Substitutions in an Antibody Fv Modelled on 7,8-Dihydroneopterin Aldolase

The surface covered by this antibody Fv lay across two helices of 7,8-dihydroneopterin aldolase from Enterobacteriaceae, extending onto adjoining loops and the C-terminal segment. All structures and effects described here were predicted by computation and assessed at the interface, not measured.

Target sequence: MDIIFIKELTIMTYVGVYNWEKNRLQKLVLDLEISWNNQLAAISDNVVNCLNYEIITEVVISLVTGKHFSLIETVAENISDQLISQFKIPWILIKVSKPSAIPQASNVGVIIERGKR

Starting Fv: VH: DVQLQESGPSLVKPSQTLSLTCSVTGDTITALWFSWIRKFPGNRLEYMGYVLLYVNNQYNPSLKSRISITRDTSKNQYYLDLNSVTTEDTATYYCANNPPKYWGQGTLVTVSA VL: DIVLTQSPATLSVTPGNSVSLSCRASQSVDFMLHWYQQKSHESPRLLIKYADVRASGIPSRFSGSGSGTDFTLSINSVETEDFGMYFCQQNYYDPYTFGGGTKLEIK

Predicted structure:
Amino acid sequence: MDIIFIKELTIMTYVGVYNWEKNRLQKLVLDLEISWNNQLAAISDNVVNCLNYEIITEVVISLVTGKHFSLIETVAENISDQLISQFKIPWILIKVSKPSAIPQASNVGVIIERGKR
Amino acid sequence: DVQLQESGPSLVKPSQTLSLTCSVTGDTITALWFSWIRKFPGNRLEYMGYVLLYVNNQYNPSLKSRISITRDTSKNQYYLDLNSVTTEDTATYYCANNPPKYWGQGTLVTVSA
Amino acid sequence: DIVLTQSPATLSVTPGNSVSLSCRASQSVDFMLHWYQQKSHESPRLLIKYADVRASGIPSRFSGSGSGTDFTLSINSVETEDFGMYFCQQNYYDPYTFGGGTKLEIK
Repeated sequence: MDIIFIKELTIMTYVGVYNWEKNRLQKLVLDLEISWNNQLAAISDNVVNCLNYEIITEVVISLVTGKHFSLIETVAENISDQLISQFKIPWILIKVSKPSAIPQASNVGVIIERGKR
Repeated sequence: DVQLQESGPSLVKPSQTLSLTCSVTGDTITALWFSWIRKFPGNRLEYMGYVLLYVNNQYNPSLKSRISITRDTSKNQYYLDLNSVTTEDTATYYCANNPPKYWGQGTLVTVSA
Repeated sequence: DIVLTQSPATLSVTPGNSVSLSCRASQSVDFMLHWYQQKSHESPRLLIKYADVRASGIPSRFSGSGSGTDFTLSINSVETEDFGMYFCQQNYYDPYTFGGGTKLEIK
């Protein structure tokens, strides 16, 4: 299985539990790694046989911006569930980062892994 | 949290079209991935069809050209149309998101002369 | 279509005992196998997603295992609220299909 990746997908959205977070857009940075059998697409040079990362990106943006999440863990879980079910993804690794959450840190976030590689 | 509620007739005559509405409240984004599922007498569940964001609707081949799932995003409503019904279409009809985590309460539809 | 065969069809158990319910797929569905509970006059409730991941709010006495064609739902120390129907469901191949169900009833 090959890995398709989307690196540093940056989305402005509402996230968090505190009152000041409810009215303020925050940056979320997402990194996705997706296992996929690219062999048929690579041999045939045919986009019909590819995993469509453009549609994946639109799905992810819709999920993240479509509501106010309290926890980035829930953001990661929802993304993995929807991508696996819609695209039949055998394995996914998702990192959701909140770069401005702690002034003393350059980044904080969660990494989740679902499926079998 | 998302709430889904089915509505429509409880009795339909053979050869007519069964039309149901699913009204969505709360987290309407979750229901952008949407399903119709039915349960026959005898506890058999059938996945009728589903709507995914940015792809064509998928319908169970057993329903072929009889089924249509549509939506009105301004009303947060999804519709099921099932044409040319027979008594074998008698079932409890559920709407749900996809994959199904949140379900409506279900509505029993009887097809009888 | 993928046929999901659940066994046994009916399982009688005394509360406090543990049970296992089987679901076998006619061909591999990888890990894309889910378990639902349905009590009388209620909508289905998601218990286990992706073979072995408990859904949010599901008690730890429920667990799932398996991959490919053979899957198991385990209930440790069955409680009276657990009686009802249990269905497996696959979403790996179109059309998505459900198993025929296992009825869990009081012995």

Binder residues are marked heavy or light and numbered sequentially along each chain, without an antibody numbering scheme. Unmarked residues belong to the target. Each step was made on the template, the best design up to that point, and compared with it.

1. Heavy L53I and heavy Y54F altered CDR-H2, where the leucine backbone hydrogen-bonded to Q86 and the tyrosine packed against E58 and V59 and hydrogen-bonded to S62. The variant was predicted to engage the target about as strongly as the template, which was retained. The isoleucine kept the backbone bond and reached V59, while the phenylalanine exchanged S62 for I55. Added packing may have offset the lost hydroxyl.

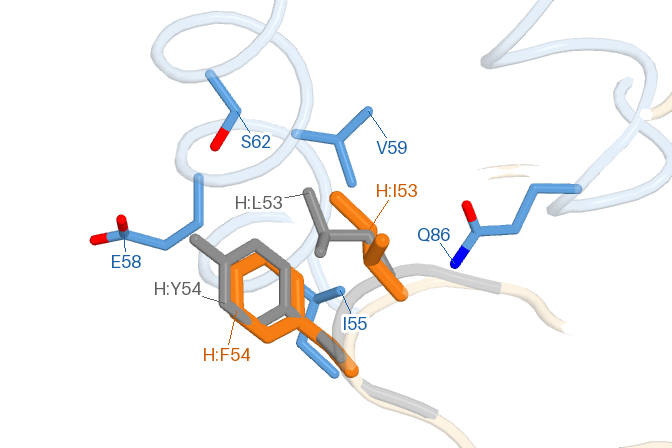
Heavy Y54F and heavy L53I near I55, E58, V59, S62 and Q86, with old side chains gray, new ones orange and target residues blue. Throughout, dashed lines are the polar contacts of just the one model drawn; a bond that most other predictions lack is treated as absent in the text.

2. Heavy W33A, heavy L52Q and light Y96E came together. The CDR-H1 tryptophan had rested on V59, L63 and Q82 and hydrogen-bonded to Q86, the leucine had touched Q86, and the CDR-L3 tyrosine had hydrogen-bonded to K88. The modelled binder bound far less readily and was discarded. No reliable pose emerged. Removing the large indole was a plausible cause, though not an isolated one.

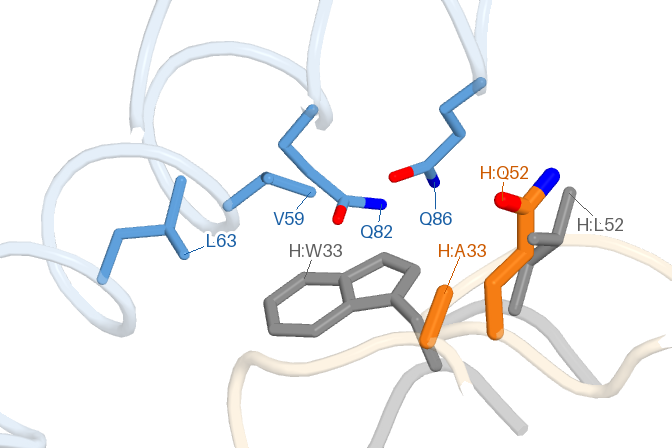
Heavy W33A and heavy L52Q near V59, L63, Q82 and Q86.

3. Heavy P99Y replaced a CDR-H3 proline lying against S85, light Y92D a tyrosine grazing K88, and light Y96N the hydrogen-bond partner of K88. The set was predicted to preserve affinity, and the template stood. The pose shifted, with heavy Y99 covering D81 and S85, light D92 still grazing K88 and light N96 losing steady contact. Gains around S85 may have balanced the losses.

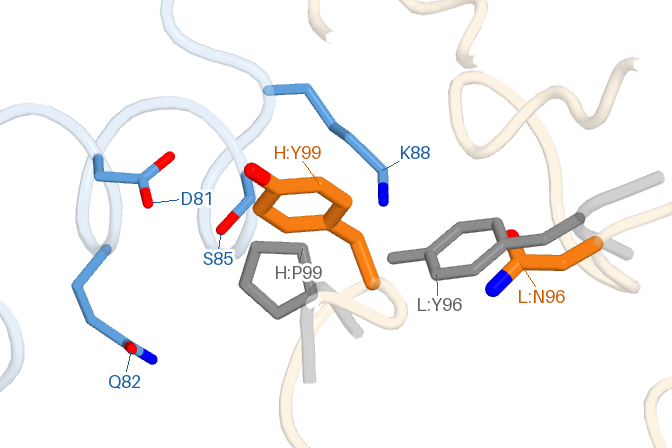
Heavy P99Y and light Y96N near D81, Q82, S85 and K88.

4. Heavy W33K alone replaced the indole that spanned V59, L63, Q82 and Q86. The variant was predicted to engage the target far less strongly and was dropped. It could not be placed with confidence. A flexible, charged side chain was probably a poor substitute for a broad ring on this partly nonpolar patch.

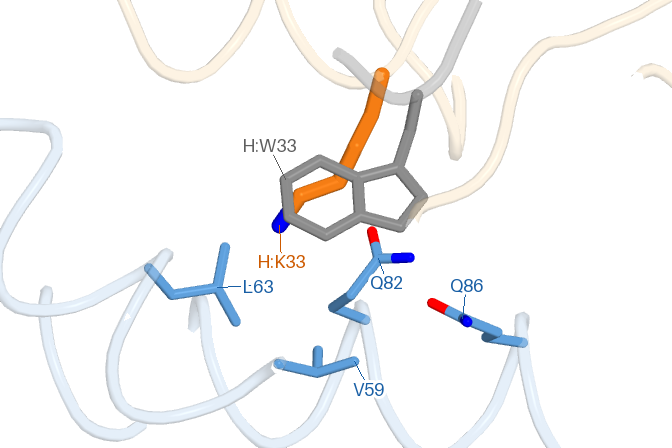
Heavy W33K near V59, L63, Q82 and Q86.

5. Heavy P99S removed the proline beside S85. The binder was expected to bind much less readily, so the template remained. No dependable pose was found. Since tyrosine had been tolerated in step 3, the position probably needed packing bulk more than proline itself.

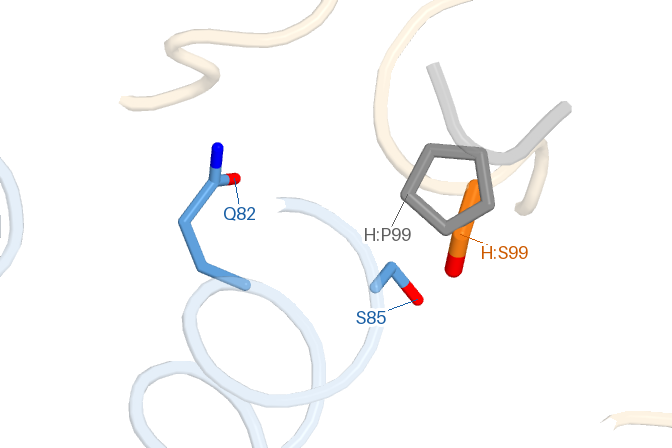
Heavy P99S near Q82 and S85.

6. Heavy D27Y replaced the CDR-H1 salt-bridge partner of K67, heavy N98Q a CDR-H3 residue with a backbone hydrogen bond to Q82, and light F31L a CDR-L1 ring lying on I84, P90 and G115. The combination lowered predicted affinity and was set aside. In a shifted pose, heavy Y27 packed against G66, K67 and F69 and bonded to the L63 backbone, but the other new residues made only glancing contacts. These gains apparently did not repay the lost salt bridge, hydrogen bond and ring packing.

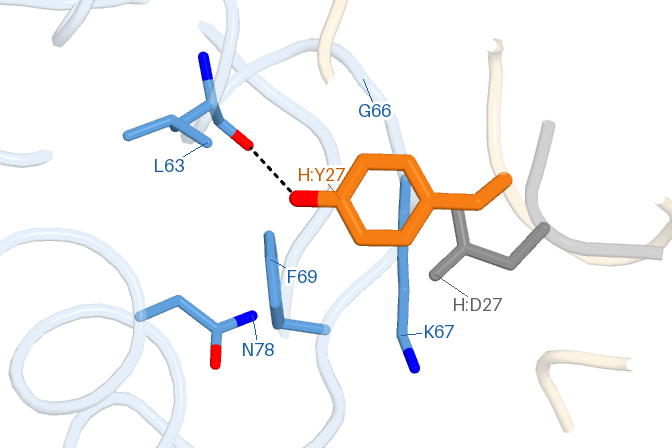
Heavy D27Y near L63, G66, K67 and F69.

7. Light F31Y added a hydroxyl to the ring over I84, P90 and G115. The variant was predicted to engage the target more strongly and became the template. The tyrosine kept those contacts, reached R114 and hydrogen-bonded to the I89 backbone, while neighbouring light M32 gained K88 and I89. The hydroxyl probably anchored an already well-fitting ring to an available main-chain group.

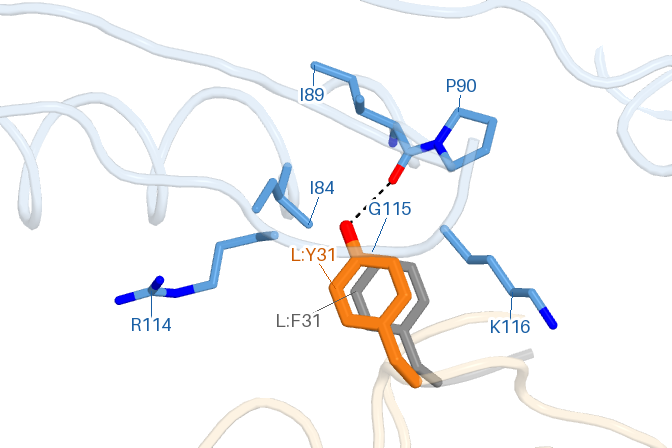
Light F31Y near I84, I89, P90, R114 and G115.

8. Heavy D27N, light N91W and light Y92V replaced, respectively, the acid paired with K67, a CDR-L3 residue with a backbone hydrogen bond to K88, and a ring now touching L40. Modelled binding fell sharply, and the variant was rejected. Its pose was unresolved. Loss of the charge or crowding by the tryptophan could have been responsible.

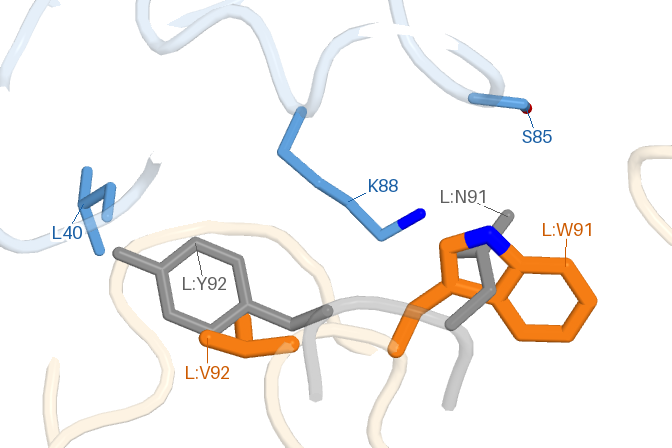
Light N91W and light Y92V near L40, S85 and K88.

9. Heavy L52I changed the leucine against Q86, and light Y31F removed the hydroxyl bonded to I89. The pair was predicted to lower affinity greatly and was not kept. The phenylalanine lost I89 and R114, and light M32 lost K88 and I89, undoing gains from step 7. The isoleucine still touched Q86, so the contacts did not reveal whether it added to the loss.

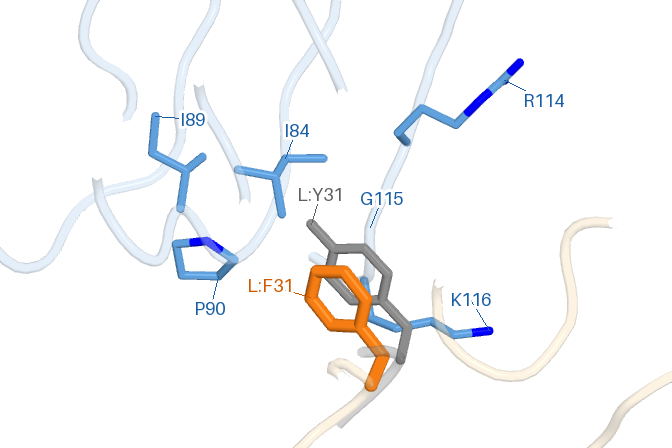
Light Y31F near I84, I89, P90, R114 and G115.

10. Heavy Y54L replaced a ring then lying on I55, E58 and V59, while light N91S and light Y92R replaced the residues contacting K88 and L40, respectively. Predicted engagement was about as strong as before, leaving the template unchanged. The leucine kept I55 and E58, both new light residues only brushed K88, and heavy N98 gained a hydrogen bond to S85. None of the replaced side chains appeared indispensable.

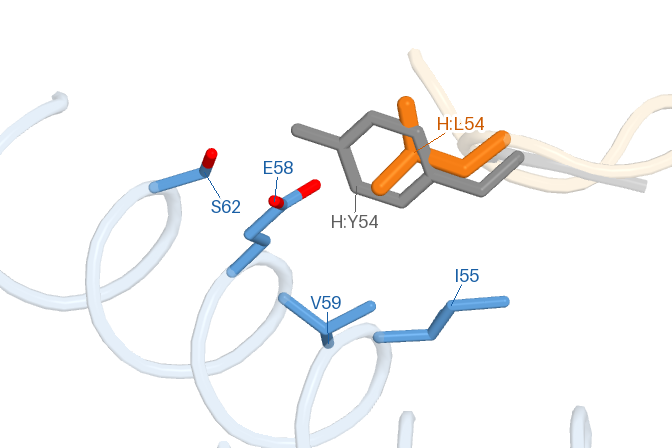
Heavy Y54L near I55, E58, V59 and S62.

11. Heavy Y54L was next combined with light Y31L and light Y92E, removing the rings at V59, P90 and L40, respectively. The binder was expected to bind far less readily and was discarded. No convincing pose formed. Heavy Y54L and an acid at light 92 had each been tolerated in earlier combinations, so suspicion fell on the loss of light Y31.

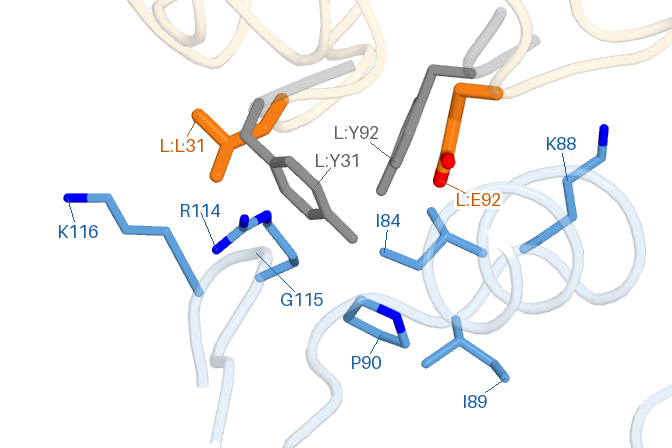
Light Y31L and light Y92E near I84, K88, I89, P90 and R114.

12. Heavy L52Y, heavy P99Q and light V53Q replaced nonpolar residues resting on Q86, S85 and R114, respectively. The set was strongly affinity-lowering in the prediction and went no further. The complex could not be modelled reliably. Polar glutamine at heavy 99 may have repeated the difficulty with serine, but the effects were inseparable.

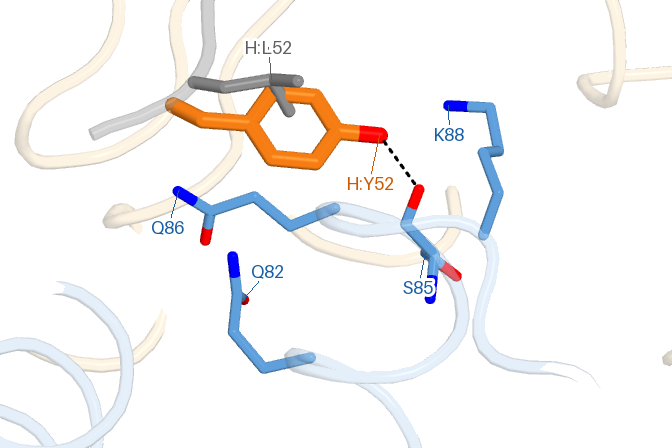
Heavy L52Y near Q82, S85, Q86 and K88.

13. Heavy I29M changed the CDR-H1 residue against G66, light Y92D the ring on L40, and light Y96M the ring hydrogen-bonded to K88. The variant was predicted to engage far less strongly, and the template stayed. Heavy M29 made no lasting contact, the new light residues scarcely reached K88, and heavy W33 lost V59, L63 and its bond to Q82. Losses on both chains probably outweighed a new salt bridge between heavy D1 and K67.

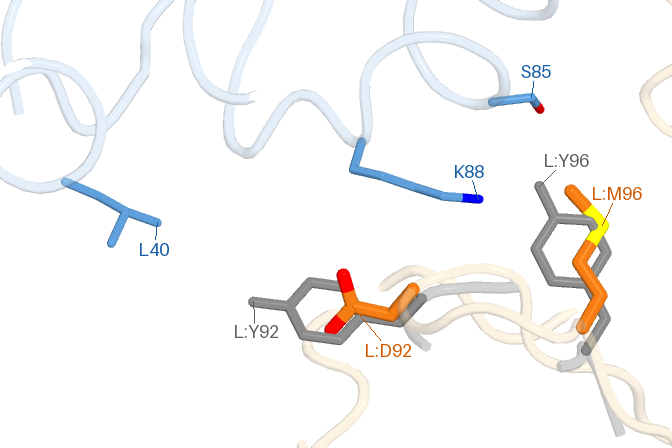
Light Y96M and light Y92D near L40, S85 and K88.

14. Heavy A31R enlarged a CDR-H1 residue with no steady target contact. The modelled binder bound less readily and was not adopted. The arginine hydrogen-bonded to the G66 backbone, but heavy Y54 left I55 and light Y31 left R114. Its bulk, or its positive charge near K67, may have cost more than the bond returned.

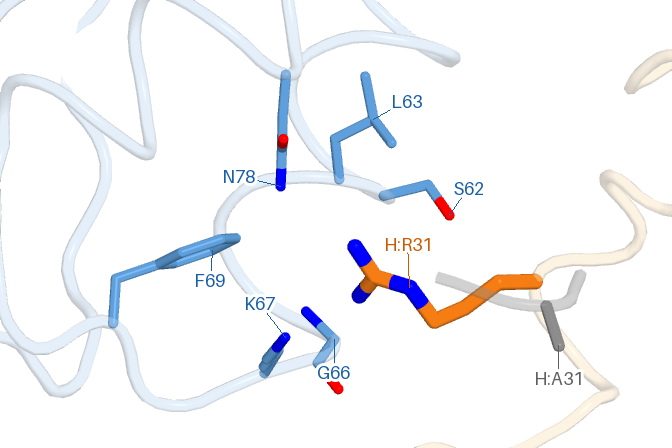
Heavy A31R near S62, L63, G66 and K67, with the old binder laid onto the new pose.

15. Heavy L53K replaced the leucine whose backbone bonded to Q86. The substitution lowered predicted affinity and was dropped. The lysine kept that bond and added one to S62, while heavy I29 lost G66 and heavy W33 lost V59 and L63. Because isoleucine had been tolerated, this position near V59 probably suited a nonpolar side chain better than a charged one.

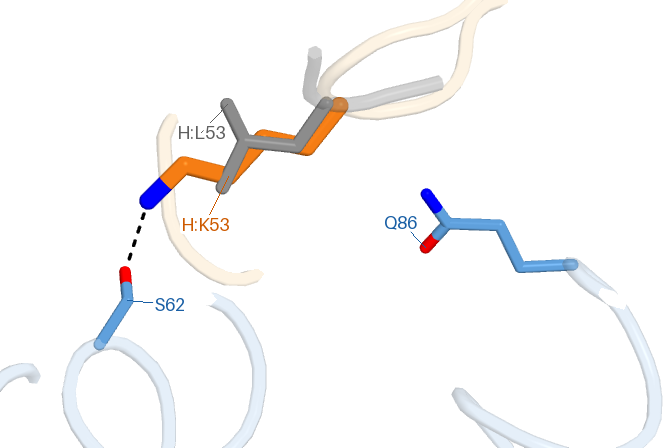
Heavy L53K near S62 and Q86.

16. Heavy L32D in CDR-H1 and light A51E in CDR-L2 put acids at positions without steady contacts, and heavy P99I replaced the proline on S85. The variant was predicted to engage more strongly and became the template. The pose shifted, with heavy D32 forming a salt bridge to K67, heavy I99 packing against D81 and light E51 approaching K116. Heavy W33 left V59 and L63 and gained S85. Complementary charge and nonpolar bulk plausibly helped, although no substitution could be credited alone.

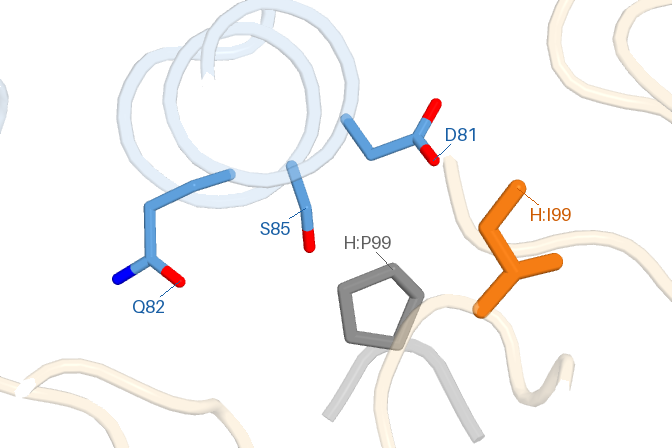
Heavy P99I near D81, Q82 and S85.

17. Heavy L52N replaced the leucine on Q86, and heavy Y54F a tyrosine that had no steady contact in the shifted pose. The binder was expected to bind more readily, and both substitutions were kept. The phenylalanine settled against V59, Q86 and F87, while the asparagine lightly touched N46 and Q86. Heavy N56 reached N46, and heavy D32 traded its K67 salt bridge for a hydrogen bond to Q82. Better nonpolar packing probably contributed, but heavy Y54F had brought no gain in step 1, so any benefit seemed to depend on the pose or the accompanying substitution.

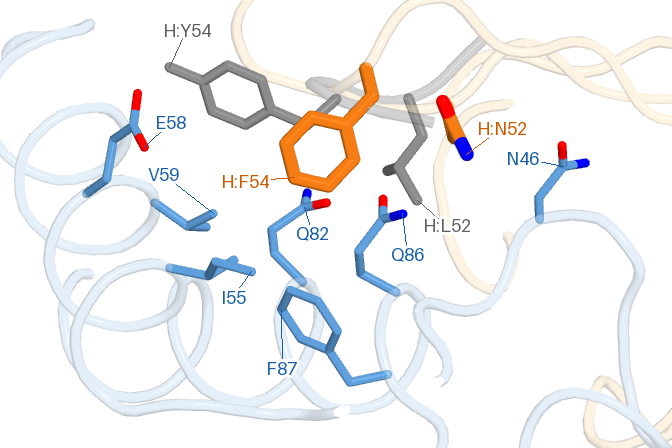
Heavy Y54F and heavy L52N near N46, V59, Q82, Q86 and F87.

The design from step 17 was the best overall, with a confidently modelled interface and far stronger predicted binding than the starting Fv. It carried heavy L32D, L52N, Y54F and P99I, and light F31Y and A51E.

Final Fv: VH: DVQLQESGPSLVKPSQTLSLTCSVTGDTITADWFSWIRKFPGNRLEYMGYVNLFVNNQYNPSLKSRISITRDTSKNQYYLDLNSVTTEDTATYYCANNIPKYWGQGTLVTVSA VL: DIVLTQSPATLSVTPGNSVSLSCRASQSVDYMLHWYQQKSHESPRLLIKYEDVRASGIPSRFSGSGSGTDFTLSINSVETEDFGMYFCQQNYYDPYTFGGGTKLEIK

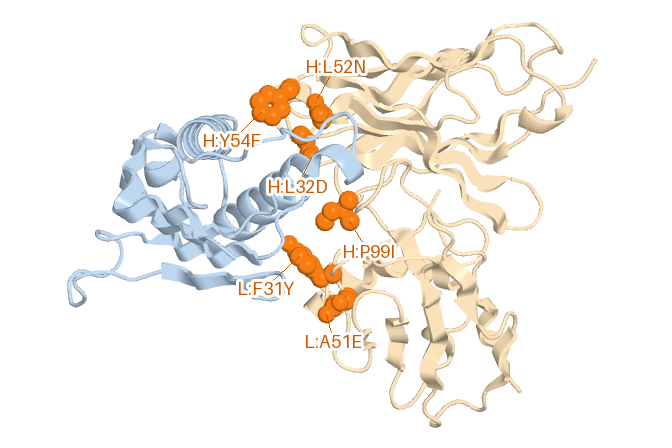
The final complex, with the target pale blue, the binder pale orange and side chains that differ from the start as orange spheres.

The predictions favored an interface centred on the target helix from E77 to F87. Light 31 was best served by tyrosine, packing on I84 and P90 and bonding to the I89 backbone, and heavy 33 by tryptophan, finally lying on S85 and Q86. Heavy 99 appeared to need a ring or nonpolar bulk near D81 and S85. Nonpolar residues at heavy 53 and 54 covered V59, L63 and F87. Around this core, the favored design matched charges, pairing heavy D27 with K67, light E51 with K116, and light K49 with E77 and D81, while heavy N98 hydrogen-bonded to D81, Q82 and S85. The predictions argued against lysine at heavy 33 or 53, arginine at heavy 31, serine at heavy 99 and loss of the light 31 tyrosine. An added hydrogen bond was not enough when neighbouring packing was lost.